Client: The target is a DUF2147 domain-containing protein from Hyphomicrobiales.

Its sequence is: MRAVILAGVMSFGLAAQANAAEPIEGTWLRPSTGTLVTFAPCSDGFCGTVQNGEFQGQQIGAMAGSGTNYSGSITDLAEDKTYRGKAAVDGNNMRLEGCVLAVLCRGETWQRQ

The starting minibinder is: NSEDELAAQLIELVDAYREFVRENRDRLSPADRERIKRALAEQLKRFFGIDDPDVLDFIYELIFNQ

Backbone model:
Amino acid sequence: MRAVILAGVMSFGLAAQANAAEPIEGTWLRPSTGTLVTFAPCSDGFCGTVQNGEFQGQQIGAMAGSGTNYSGSITDLAEDKTYRGKAAVDGNNMRLEGCVLAVLCRGETWQRQ
Amino acid sequence: NSEDELAAQLIELVDAYREFVRENRDRLSPADRERIKRALAEQLKRFFGIDDPDVLDFIYELIFNQ
Repeated sequence: MRAVILAGVMSFGLAAQANAAEPIEGTWLRPSTGTLVTFAPCSDGFCGTVQNGEFQGQQIGAMAGSGTNYSGSITDLAEDKTYRGKAAVDGNNMRLEGCVLAVLCRGETWQRQ
Repeated sequence: NSEDELAAQLIELVDAYREFVRENRDRLSPADRERIKRALAEQLKRFFGIDDPDVLDFIYELIFNQ
């Protein structure tokens, strides 16, 4: 009688496109120590896991954000102290810092592997 | 004053100590370093209420490990 075309029968399979990785994702080298850390998606954003050395398998950070800037926590595993963390990604370079009092920060630039 | 003004004043204080240490690094004895730490700690406590030992140690690293 009448074909009612429900345009809402979208192929939702088309929406399952793999999202591009955020710039923080991947493996990063800390030049001062040779430490490798991999940032990957986790429940609250991106988690950094140590890939080599004495602390292999341990988590050093949990970061939230997108694009260039991320914030969260960062752990200095040698000190066993956790700071407010900040990361700024510029291509193959990541400035990764721990901070106290929100504004006093120290860290270094890591190299994308 | 606002939180932004206090943060700016804190950064300025810490930066002044960092500059002083950078300019005088080769002339600072261990005793000089202790005097600098004591002076900075007193100013941080007096003007900013900062006396947490872990925070102070972080700030000392900022000053001396440039």

Consultant: All structures and outcomes here come from computational prediction rather than measurement, so real binding may differ.

Client: The binder's Asp4, in helix 1, has no steady contact with the target. Should Asp4Ala be avoided?

Consultant: Not necessarily; it's predicted to be neutral. Alanine makes no steady contact either, so the lost charge probably matters little here. The starting design remains the reference.

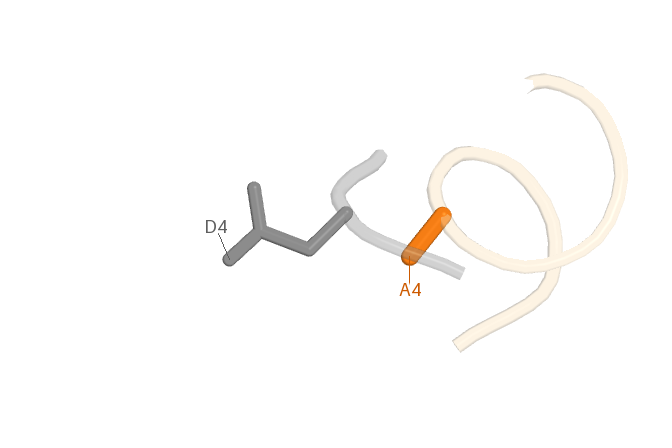
Asp4Ala, with no target residue near enough to draw; close-ups show old side chains in gray, new ones in orange and target residues in blue. Each close-up shows one of several predicted models, with close polar atoms joined by dashes; the text goes by what most predictions agree on, which may be fewer bonds.

Client: In the binder, Leu6 has no steady target contact, Ala7 grazes the target's Val103, and Glu61 in helix 3 rests against its Arg106. Imagine a candidate differing only by Leu6Arg, Ala7Lys and Glu61Lys. How would its affinity compare?

Consultant: Its predicted affinity is much higher, and it becomes the reference, carrying all three replacements forward. Arg6 makes no steady contact, while Lys7 packs against Val103. Lys61 stays against Arg106 and adds a salt bridge to the target's Glu79. Reversing that charge and extending the reach at position 7 plausibly help, but neither is isolated.

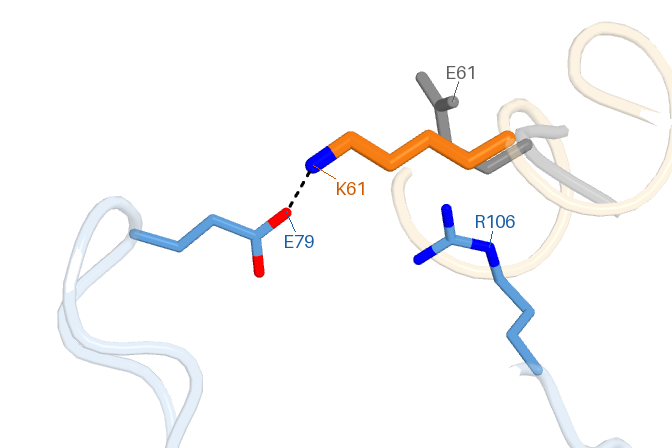
Glu61Lys with the target's Glu79 and Arg106.

Client: The binder's Val14, in helix 1, sits against the target's Leu104. True or false: Val14Phe would boost affinity.

Consultant: False; predicted affinity falls sharply, and the reference stands. No reliable bound arrangement emerges, so there are no new contacts to read. Both residues are hydrophobic, which suggests the ring is too bulky for the space beside Leu104.

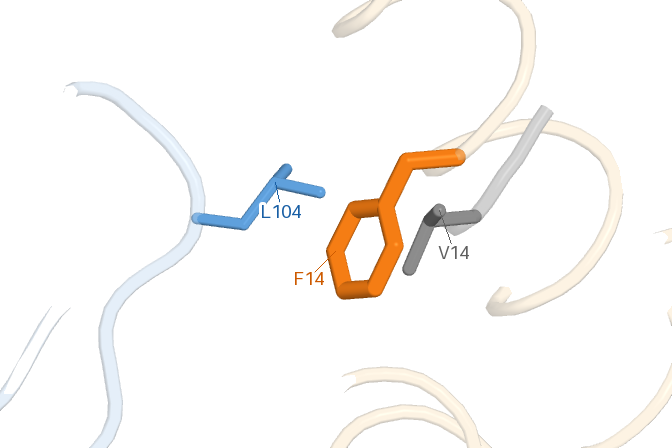
Val14Phe with the target's Leu104.

Client: The binder's Phe58, in helix 3, lies across the target's strands, touching Tyr83, Gly98, Cys99, Val100, Leu104, Cys105 and Arg106. Binder residues Lys7 and Ile59 meet Val103 and Leu104, respectively. What's the verdict on Lys7Val, Phe58Ala and Ile59Tyr?

Consultant: Unfavourable, with far weaker predicted binding, so we keep the reference. The candidate has no convincing placement. Alanine would leave the ring's broad footprint empty and tyrosine might crowd Leu104, though their effects can't be separated.

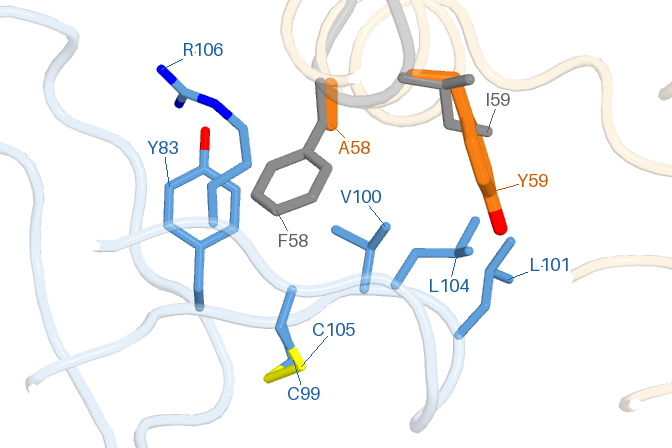
Phe58Ala and Ile59Tyr, laid onto the reference pose, with target residues including Tyr83, Val100, Leu104 and Arg106.

Client: The binder's Ile11 touches the target's Val103, its Asp57 lies near the similarly charged Glu79, and Phe58 covers the strands. Does combining Ile11Met, Asp57Gln and Phe58Gln reduce affinity?

Consultant: Yes, the prediction is a large reduction, leaving the reference in place. How the candidate would dock is unclear. Removing Asp57's charge could ease repulsion, but any benefit may be swamped by putting polar glutamine on a largely hydrophobic patch.

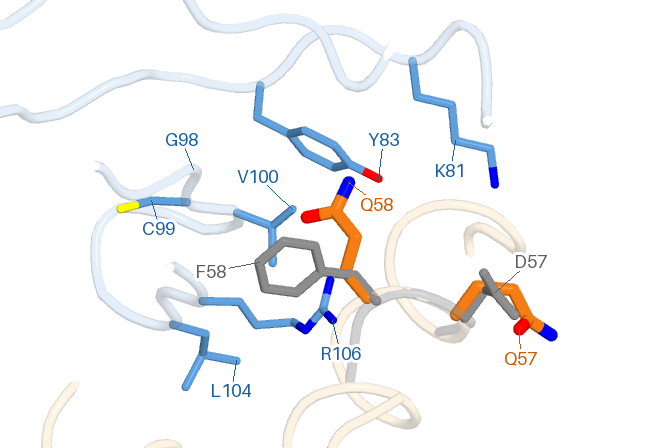
Phe58Gln and Asp57Gln, overlaid on the reference pose, with target residues including Lys81, Tyr83, Val100 and Leu104.

Client: The binder's Asp54 forms a salt bridge with the target's Lys81, while Lys7 meets Val103 and Phe58 the strands. Rank Lys7Leu, Asp54Gly and Phe58Leu together against the reference: which binds more strongly?

Consultant: The reference, by a wide predicted margin, and it stays. The candidate finds no dependable position. Glycine gives up the charge pair and may loosen helix 3, while leucine lacks phenylalanine's flat face. Either could contribute.

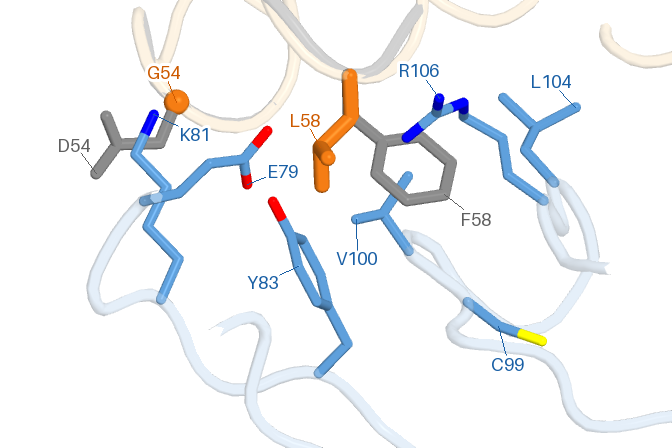
Phe58Leu and Asp54Gly, laid onto the reference pose, with target residues including Lys81, Tyr83 and Val100.

Client: Binder residue Lys7 touches the target's Val103, Ile59 its Leu104, and Leu62 both Leu104 and Arg106. Should the combination of Lys7Glu, Ile59Leu and Leu62Met be avoided?

Consultant: Yes, predicted binding drops steeply, and the reference holds. The modelled complex is too uncertain to interpret. Two replacements look mild, but both reshape the packing around Leu104, so the charge reversal can't simply take the blame.

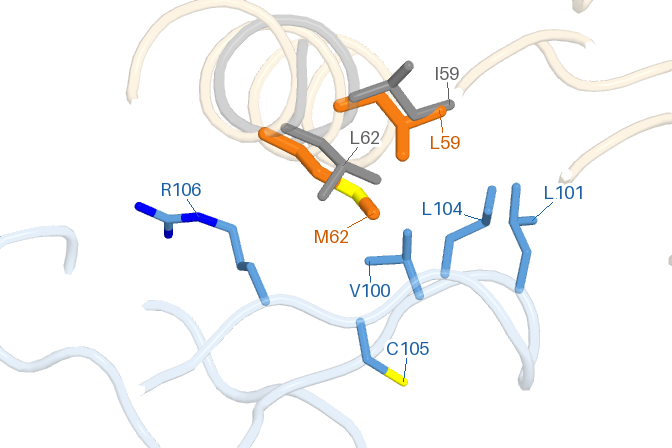
Leu62Met and Ile59Leu with target residues including Val100, Leu104 and Arg106.

Client: The binder's Asp57 and Lys61 both lie near the target's Glu79, with Lys61 bridging to it, and Phe58 covers the strands. Imagine only Asp57Leu, Phe58Leu and Lys61Leu. How would affinity compare?

Consultant: It is expected to be far lower, with no credible docking, so nothing carries forward. Extra hydrophobic surface probably can't substitute for an aromatic fit and a salt bridge, especially beside charged target residues.

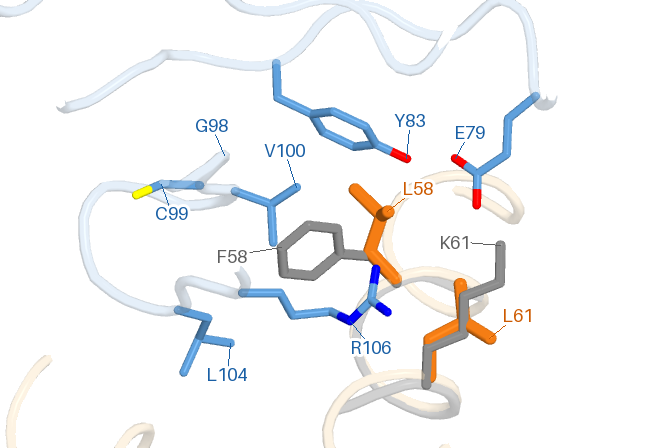
Phe58Leu and Lys61Leu, overlaid on the reference pose, with target residues including Glu79, Tyr83 and Arg106.

Client: The binder's Asp54 and Lys61 pair with the target's Lys81 and Glu79, flanking Phe58 on the strands. True or false: Asp54Trp, Phe58Leu and Lys61Trp would boost affinity.

Consultant: False; computed affinity goes down greatly, and the reference stays. No trustworthy complex forms in the prediction. Neither salt bridge is possible now, and bulky rings on the flanks seem unable to make up for that and the missing central ring.

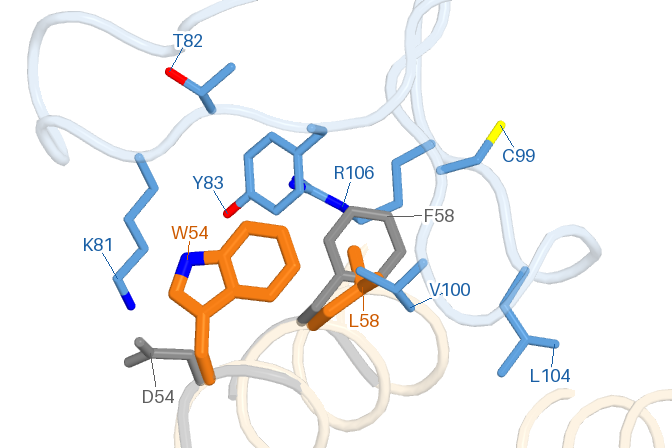
Phe58Leu and Asp54Trp, laid onto the reference pose, with target residues including Lys81, Thr82 and Tyr83.

Client: The binder's Leu10, in helix 1, nestles against the target's Leu101 and Leu104. Its Asp57 sits near Glu79, to which Lys61 bridges. What's the verdict on Leu10Lys, Asp57Thr and Lys61Gln?

Consultant: Strongly unfavourable in the prediction, so we retain the reference. The placement becomes uncertain even with Phe58 intact. Burying a lysine between leucines would be costly, and glutamine can't preserve the salt bridge; both are plausible causes.

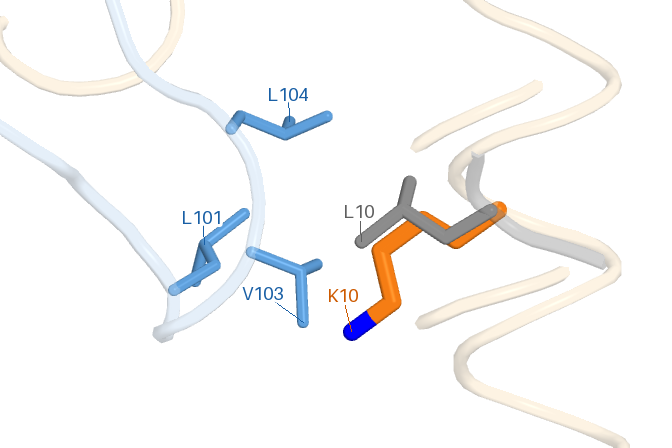
Leu10Lys, overlaid on the reference pose, with the target's Leu101, Val103 and Leu104.

Client: Binder residue Ile11 meets the target's Val103, Phe58 the strands, and Lys61 both Glu79 and Arg106. Do Ile11Met, Phe58Met and Lys61Met together reduce affinity?

Consultant: Yes, predicted affinity is greatly reduced, and the reference is unchanged. No clear binding mode appears. Methionine is hydrophobic but flexible, and may be a poor stand-in for a branched side chain, a rigid ring or a charge.

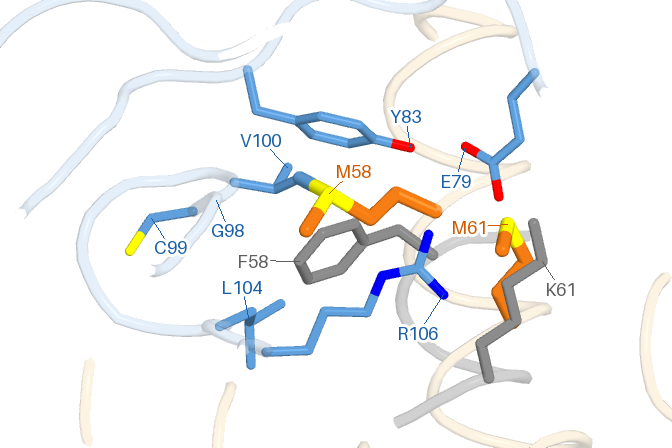
Phe58Met and Lys61Met with target residues including Glu79, Tyr83, Val100 and Arg106.

Client: The binder's Leu10, Phe58 and Leu62 all touch the target's Leu104, among other neighbours. Rank Leu10Ser, Phe58Leu and Leu62Phe against the reference: which binds more strongly?

Consultant: The reference is predicted to bind far more strongly, and we keep it. The candidate lacks a reliable fit. Serine would strip away hydrophobic cover, and moving the ring one helical turn probably doesn't refill its original site.

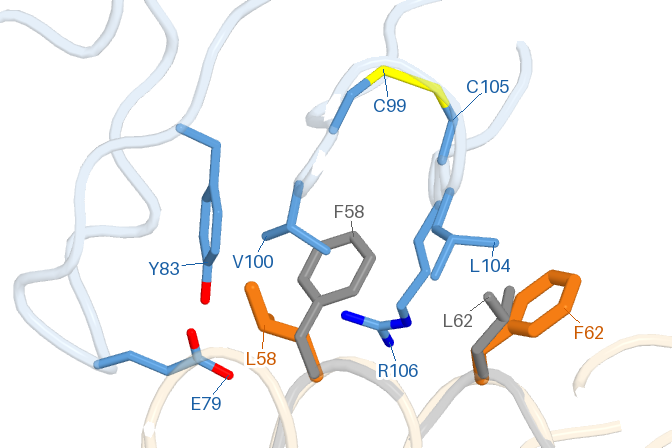
Phe58Leu and Leu62Phe, laid onto the reference pose, with target residues including Tyr83, Leu104 and Arg106.

Client: Binder residue Lys7 rests on the target's Val103, Asp54 pairs with Lys81, and Leu62 touches Leu104 and Arg106. Should Lys7Tyr, Asp54Gln and Leu62Lys be avoided?

Consultant: As a set, yes: modelled binding drops heavily, with no settled orientation, so the reference remains. Glutamine forfeits the salt bridge, lysine could repel Arg106, and tyrosine may crowd Val103. Their shares of the loss are unknown.

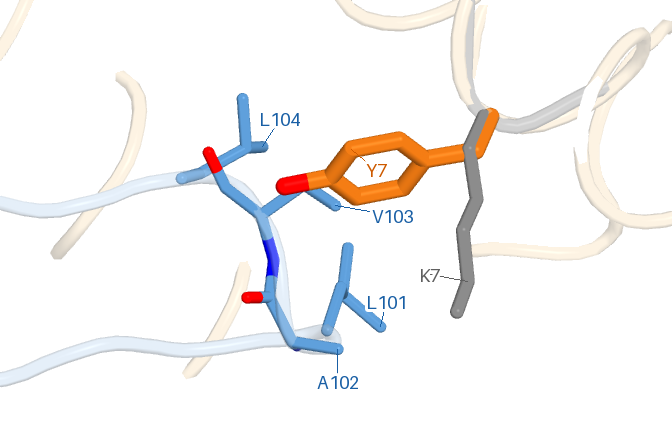
Lys7Tyr, overlaid on the reference pose, with the target's Leu101, Ala102, Val103 and Leu104.

Client: The binder's Ile50, in a loop, touches the target's loop residue Leu101, while Lys7 meets Val103 and Phe58 the strands. Imagine only Lys7Phe, Ile50Tyr and Phe58Tyr. How would affinity compare?

Consultant: Predicted affinity is much lower, and the reference stands. The docking is again doubtful. Tyrosine keeps the ring at 58, but its hydroxyl may lack room or a partner. The new rings at 7 and 50 could equally be responsible.

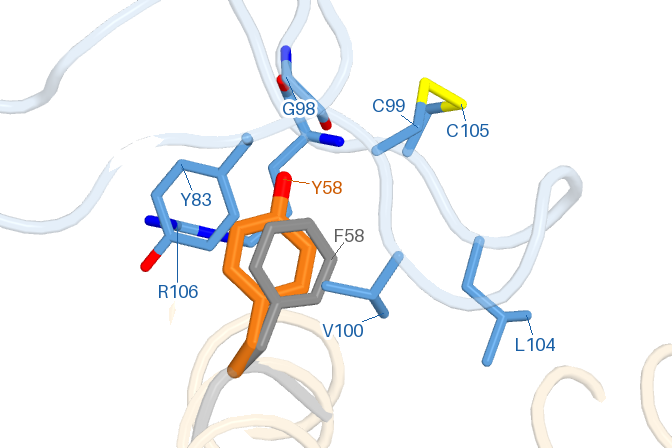
Phe58Tyr, laid onto the reference pose, with target residues including Tyr83, Gly98, Cys99 and Cys105.

Client: The binder's Lys7 and Ile11 both contact the target's Val103, and Leu62 contacts Leu104 and Arg106. True or false: Lys7Arg, Ile11Thr and Leu62Val would boost affinity.

Consultant: False; predicted affinity goes down, though less drastically, and we keep the reference. Arg7 still packs against Val103, but Thr11 only brushes it. Val62 retains Arg106 and loses Leu104, which the unchanged Phe58 also stops touching. Thinner hydrophobic packing is the likely reason.

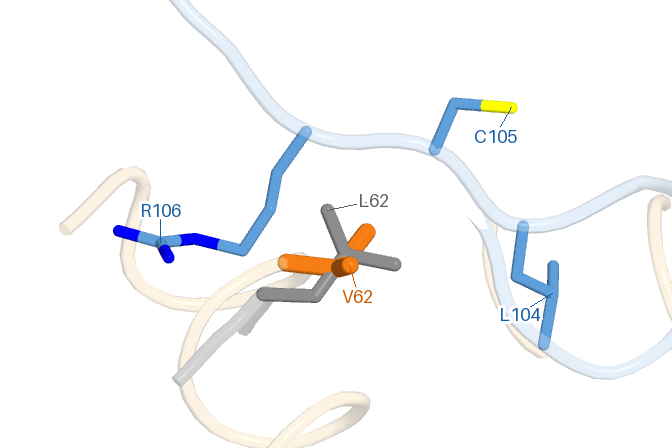
Leu62Val with the target's Leu104, Cys105 and Arg106.

Client: The binder's Ile11 sits against the target's Val103. What's the verdict on Ile11Val alone?

Consultant: Favourable: predicted binding improves, and this candidate becomes the reference. Val11 still packs against Val103, so the contacts don't explain the gain. Perhaps a slightly smaller side chain fits more comfortably, provided it stays hydrophobic, as the similarly sized threonine does not.

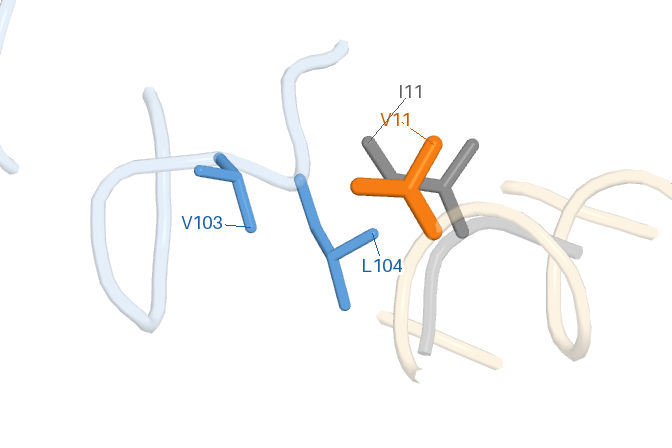
Ile11Val with the target's Val103 and Leu104.

Client: The binder's Ile59, in helix 3, packs against the target's Leu104. Does Ile59Leu alone reduce affinity?

Consultant: Yes, the predicted reduction is large, and the reference keeps Ile59. No dependable complex emerges. Leucine is the same size but branches farther from the backbone, suggesting that shape matters here. This replacement might also account for the loss seen when it accompanied Lys7Glu and Leu62Met.

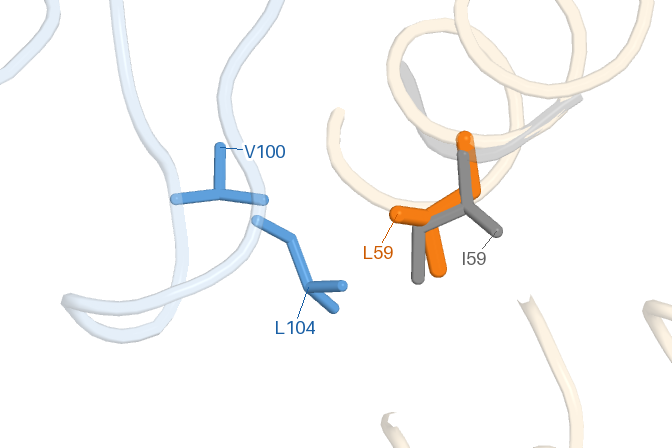
Ile59Leu with the target's Val100 and Leu104.

Client: Which design is best overall?

Consultant: The one carrying Leu6Arg, Ala7Lys, Ile11Val and Glu61Lys. It is predicted to bind far better than the start, with a confidently modelled interface.

Its sequence is: NSEDERKAQLVELVDAYREFVRENRDRLSPADRERIKRALAEQLKRFFGIDDPDVLDFIYKLIFNQ

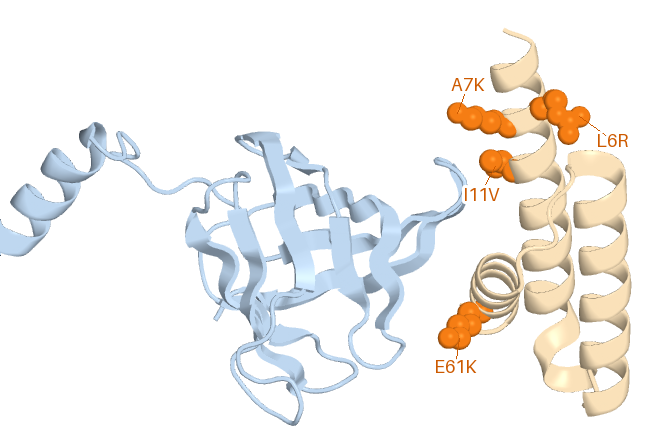
The whole final complex, with the target pale blue, the binder pale orange and side chains that differ from the start as orange spheres.

Client: What does this target want from a binder?

Consultant: The predictions favor closely fitted hydrophobic packing around the target's Leu101, Val103 and Leu104. Binder residues Leu10, Ile50 and Val55 cover Leu101; Val11 and the long Lys7 meet Val103; and Leu10, Val14, Ile59 and Leu62 surround Leu104. Single replacements give the clearest evidence, favoring valine over isoleucine at 11, valine over phenylalanine at 14, and isoleucine over leucine at 59.

They also favor phenylalanine at binder position 58, spanning the strands. Every candidate without it fares far worse, although each carries other replacements too. At the edge, they favor an acidic residue at 54 facing the target's Lys81 and a basic one at 61 facing Glu79, again without isolated evidence. The binder's Asp57 remains near Glu79, and whether removing that like charge alone helps is unknown.

On these predictions, avoid crowding Leu104, putting polar or much smaller side chains into the hydrophobic patch, giving up the salt bridges, or assuming that similar hydrophobic residues are interchangeable.